Researcher: The target is an HhH-GPD domain-containing protein, possibly just one domain of it: MLTNKEKKANDILKILEKLYPKTPIPLSHKDPYTLLVAVVLSAQCTDERVNKITPLLFKEANNPKKMVKLGVRNIEKIIRPCGLSPQKSKSIHTLSKMLDKDHGSKVPKNFKDLENLPGVGHKTPQ

The starting design is a 93-residue minibinder: SDKPYYELTKNIRKFYKLDQEMKKLGIKDPAFKFLVHEPVTDLKKELNEFLKMDDDDDVNKEFEKFLEEKANLYKEHNDLMQKEIDEHIKENQ

What is the site like?

Modeller: All structures and outcomes here come from prediction, with no binding measured. The binder's three helices meet a target helix that offers nonpolar Ala9, Ile12, Ile15 and Leu16 beside charged Lys5 and Lys8. Binder helix 2 also reaches a hydrophobic patch around target Leu35, Phe111 and Leu114, bordered by loops.

Researcher: How does the first round go, with Thr9Ile in helix 1 and Phe63Asp in helix 3?

Modeller: Predicted affinity holds level, so the starting design remains the current lead. Isoleucine rests on target Ile15 as threonine did. Phenylalanine lay against target Lys5, Lys8 and Ala9, while aspartate reaches only Lys5.

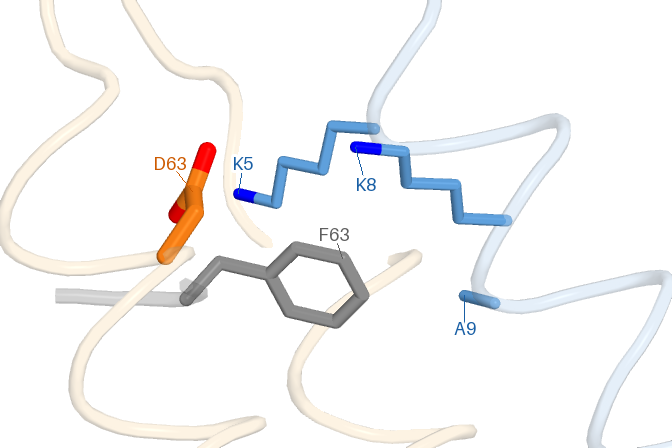
Phe63Asp beside target Lys5, Lys8 and Ala9, with the old side chain gray, the new orange and target residues blue. Here and below, any dashes link polar atoms that lie close in one sampled model; the discussion ignores those that don't recur across predictions.

Researcher: What about Arg13Ile in helix 1 with Pro30Leu in helix 2?

Modeller: Predicted affinity decreases sharply. Arginine touched target Ile15 and proline target Val120, but the variant cannot be placed reliably. Proline's rigidity may help start helix 2, though neither change is isolated.

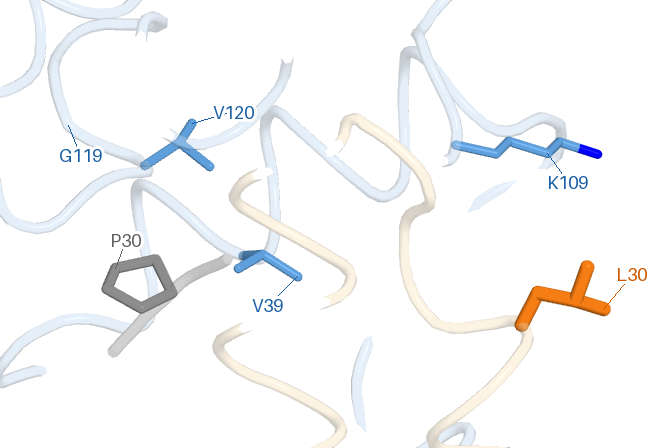
Pro30Leu laid onto the earlier pose, near target Val39, Lys109 and Val120.

Researcher: And Asp2Leu in helix 1 with Glu64Ser in helix 3?

Modeller: The pair ties with the current lead in silico and is set aside. Both acids formed salt bridges with target Lys8. Leucine only grazes it and serine has no lasting contact, so those bridges seem dispensable.

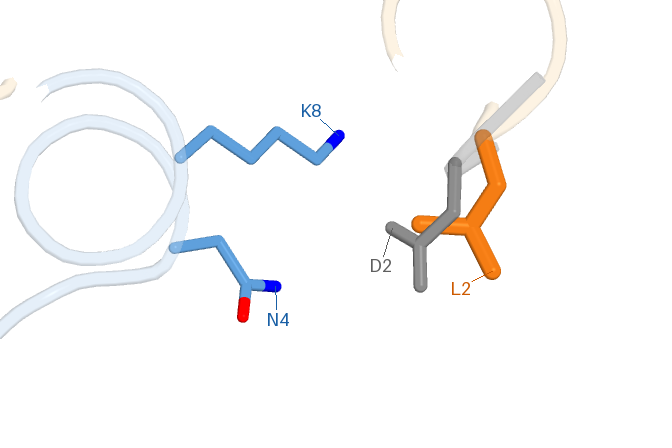
Asp2Leu beside target Asn4 and Lys8.

Researcher: What follows from Asp55Glu, in the loop before helix 3, and Val59Ser within that helix?

Modeller: Expected binding is similar, and neither is kept. Glutamate preserves aspartate's hydrogen bond to target Thr3 and salt bridge to target Lys5. The smaller serine hardly reaches that lysine, where valine sat against it.

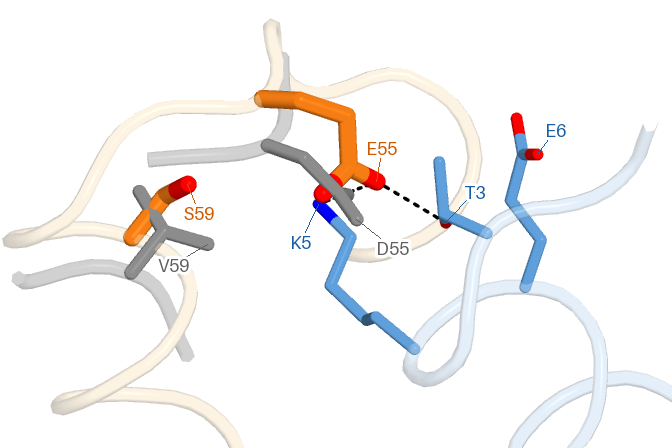
Asp55Glu and Val59Ser with target Thr3, Lys5 and Glu6.

Researcher: How about Phe34Leu in helix 2 with Leu67Gln in helix 3?

Modeller: This is expected to be a much weaker binder, with no dependable placement. The phenylalanine nestled among target Pro32, Leu35, Leu36, Val107 and Leu114, a pocket leucine may underfill. Binder Leu67 only skimmed target Lys8 and Ile12, but a polar replacement could disturb the binder's fold.

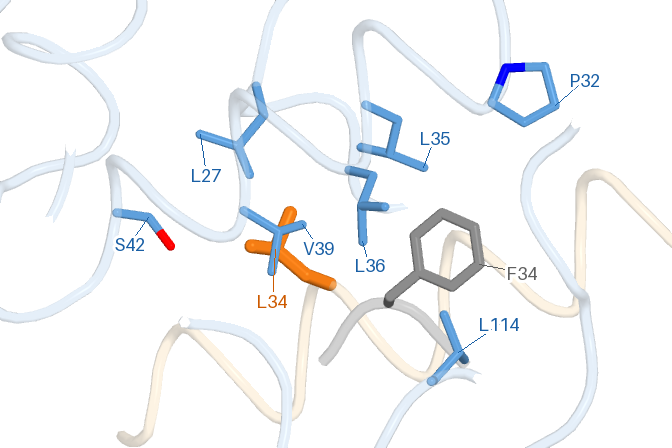
Phe34Leu overlaid on the earlier pose, among target Pro32, Leu35, Leu36 and Leu114.

Researcher: What does Arg13Lys do alone?

Modeller: Predicted affinity is essentially unchanged, so arginine stays. Both long, positive side chains lean from helix 1 onto target Ile15.

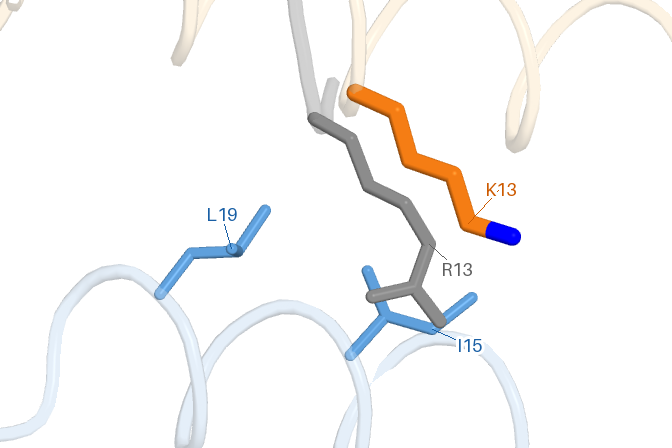
Arg13Lys near target Ile15 and Leu19.

Researcher: And the loop changes Asp29His and Met53Gln?

Modeller: They underperform badly in silico. Aspartate hydrogen-bonded to target His122, and methionine's backbone to target Lys5. The variant's position is too uncertain for contacts to show which change is responsible.

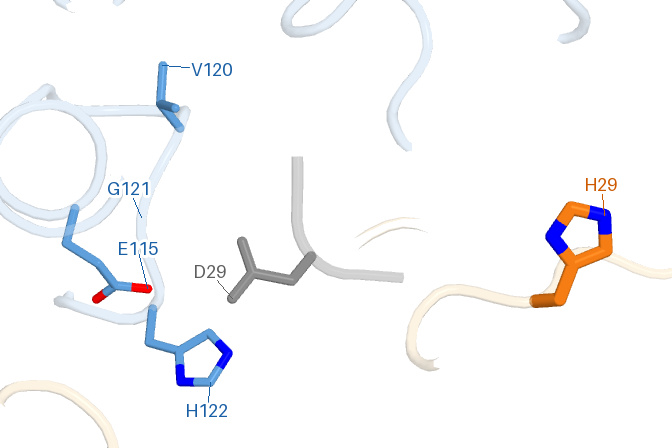
Asp29His laid onto the earlier pose, by target Glu115, Val120 and His122.

Researcher: What happens with Pro30Tyr and His37Gly, both in helix 2?

Modeller: Predicted affinity decreases steeply, and no reliable arrangement emerges. Proline met target Val120, while histidine fitted against target Pro24, Ile25 and Leu35. Glycine removes that side chain and tends to loosen helices, though replacing the proline may also matter.

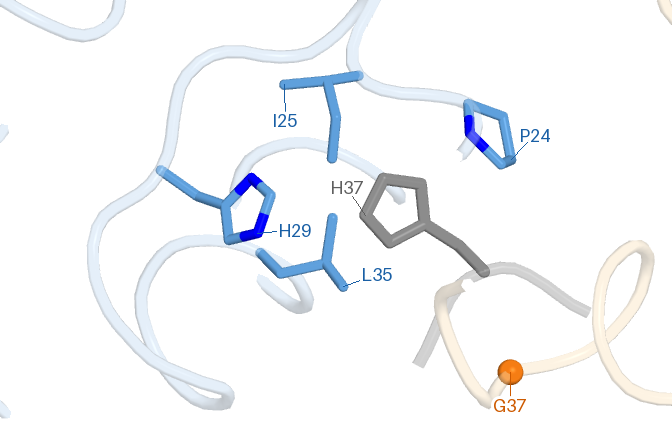
His37Gly overlaid on the earlier pose, with target Pro24, Ile25, His29 and Leu35.

Researcher: How do Tyr16Arg in helix 1 and Leu51Lys in helix 2 fare?

Modeller: They roughly match the current lead in silico and are not adopted. Arginine retains tyrosine's contacts with target Leu19 and Tyr20, adding a hydrogen bond to the Leu19 backbone. Lysine keeps leucine's packing against target Ala9 and Asn10, loses Glu6 and hydrogen-bonds to Asn10. Their long carbon stems probably substitute for the old side chains.

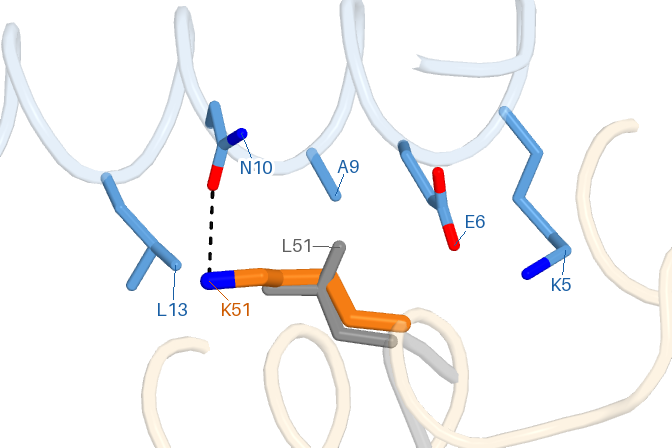
Leu51Lys beside target Glu6, Ala9 and Asn10.

Researcher: And Leu51Asn by itself?

Modeller: Computed affinity stays about even, and leucine remains. Asparagine trades the packing for a hydrogen bond to target Asn10, suggesting this position need not be hydrophobic.

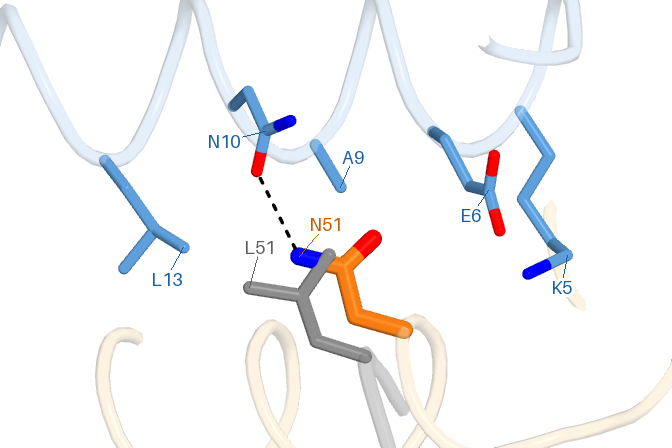
Leu51Asn beside target Glu6, Ala9 and Asn10.

Researcher: What of Glu38Ile with Asn48Lys, along helix 2?

Modeller: A far weaker binder is expected, without a trustworthy fit. Glutamate lay against target Leu35 and paired with target Lys109, whereas asparagine just brushed target Leu13. Removing an acid and adding a base may suit this lysine-rich target poorly, but the effects cannot be separated.

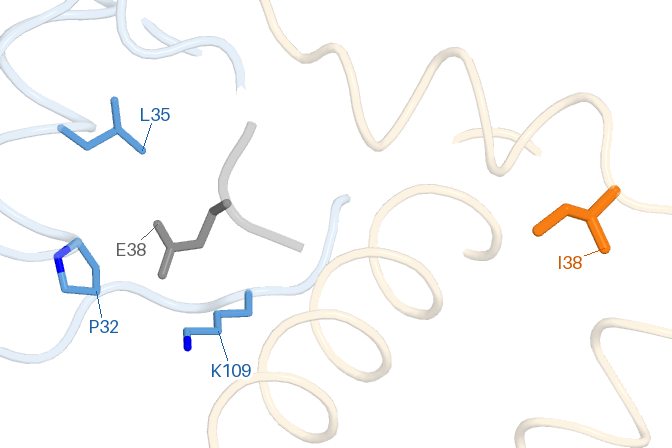
Glu38Ile laid onto the earlier pose, near target Pro32, Leu35 and Lys109.

Researcher: What does Glu64Asp do in helix 3?

Modeller: It makes no appreciable difference to predicted affinity and is dropped. The shorter acid loses the salt bridge to target Lys8, again suggesting that pairing contributes little.

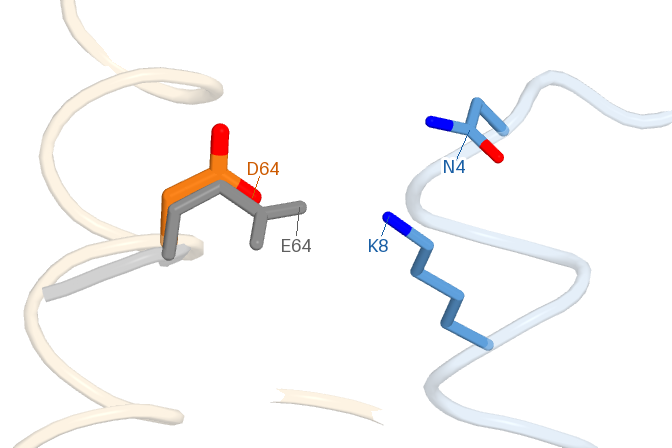
Glu64Asp with target Asn4 and Lys8.

Researcher: And Pro39Tyr, within helix 2?

Modeller: Predicted affinity increases greatly, and this becomes the current lead. Proline had no consistent target contact, and tyrosine only grazes target Lys109. Nearby, binder Leu35 gains packing against target Lys109 and Asn110, and binder His37 hydrogen-bonds to target Thr23, though binder Ala31 loses its packing with target Val120. Proline inside a helix interrupts backbone hydrogen bonding, so the benefit plausibly comes from a more regular helix.

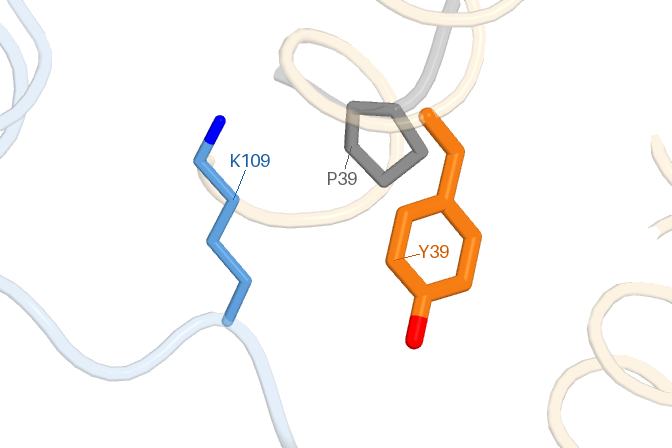
Pro39Tyr beside target Lys109.

Researcher: On that background, what about Phe34Asn in helix 2 and Phe63Tyr in helix 3?

Modeller: The variant underperforms heavily in silico. The binder shifts, with asparagine meeting target Pro26 and the Leu27 backbone instead of phenylalanine's pocket, and binder Ala31 and Phe32 losing target Phe111. Tyrosine keeps the packing at position 63 and adds hydrogen bonds to the target backbone at Lys5 and Ala9. A small polar residue at a greasy pocket is the likelier cause, though it is not tested alone.

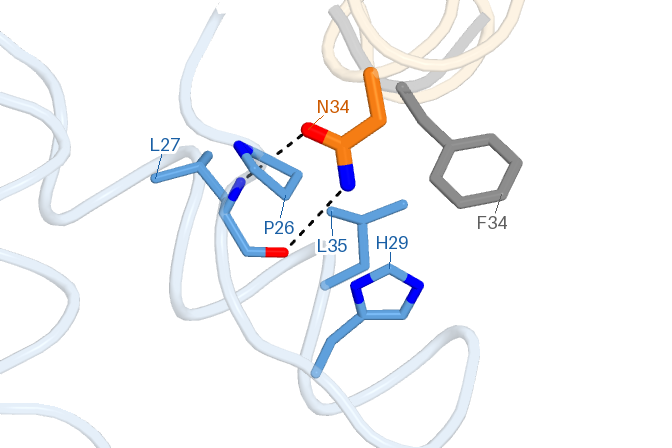
Phe34Asn, with the old binder laid onto the new pose, near target Pro26, Leu27, His29 and Leu35.

Researcher: How about Gly26Asn and Asp29Ile, in the loop before helix 2?

Modeller: This design is expected to be a stronger binder, and both changes join Pro39Tyr in the current lead. Glycine had no stable contact, while asparagine hydrogen-bonds to the backbone of target Gln126. Isoleucine exchanges aspartate's hydrogen bond to target His122 for packing against target Lys123, and binder Lys28 gains a backbone hydrogen bond with target Thr124. Together the changes appear to fasten loop against loop.

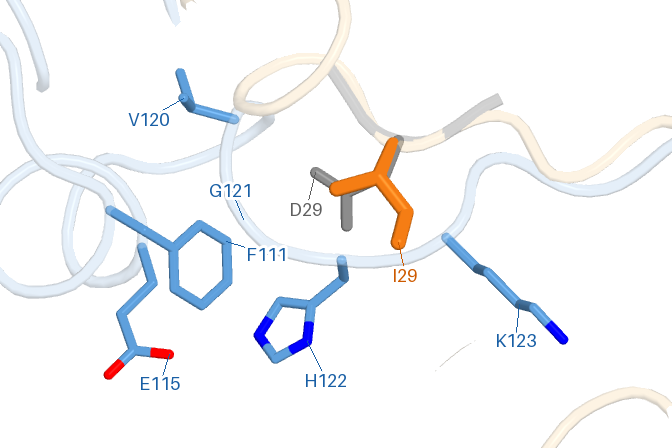
Asp29Ile near target Val120, His122 and Lys123.

Researcher: What does Arg13Trp bring to helix 1?

Modeller: Modelled affinity is about the same, so it is not retained. Tryptophan extends arginine's contact with target Ile15 to Lys18 and Leu19, but covering more surface brings no evident benefit.

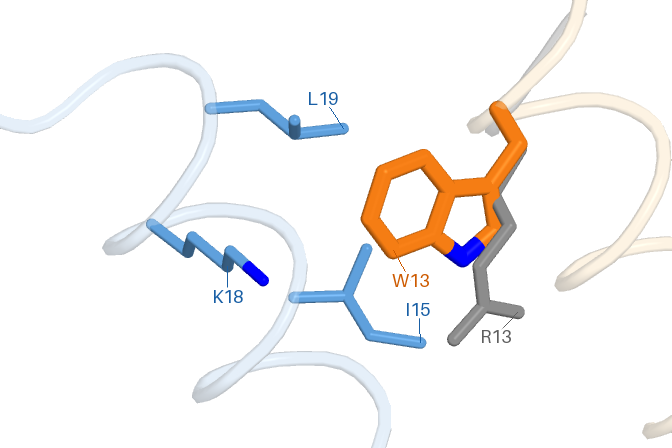
Arg13Trp against target Ile15, Lys18 and Leu19.

Researcher: Which design is best overall?

Modeller: The one carrying Gly26Asn, Asp29Ile and Pro39Tyr, which far outperforms the start in silico and has a confidently predicted interface: SDKPYYELTKNIRKFYKLDQEMKKLNIKIPAFKFLVHEYVTDLKKELNEFLKMDDDDDVNKEFEKFLEEKANLYKEHNDLMQKEIDEHIKENQ

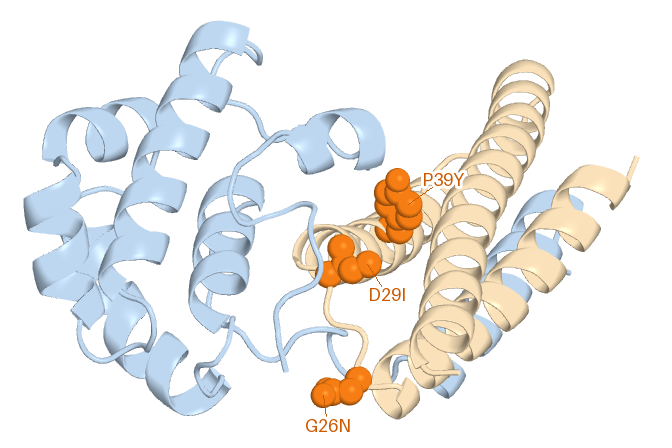
The final complex, with the target pale blue, the binder pale orange and side chains differing from the start as orange spheres.

Researcher: What does this target want from a binder?

Modeller: The predictions favor an uninterrupted helix 2, with tyrosine rather than proline at binder position 39 and a large hydrophobic ring at 34 for the pocket around target Leu35 and Leu114. They also favor polar Asn26 together with nonpolar Ile29 on the binder, facing the target's C-terminal loop. Binder Ile12, Leu43 and Leu47 cover the nonpolar face of the target's first helix, though no round tests them.

Binder Pro30, His37 and acidic Glu38 look worth keeping, although the evidence for them, as for Phe34, comes from paired changes. Binder positions 13, 51 and 64 accept several side chains without predicted gain. The things to avoid appear to be a smaller or polar residue in the pocket, and proline or glycine in the middle of helix 2.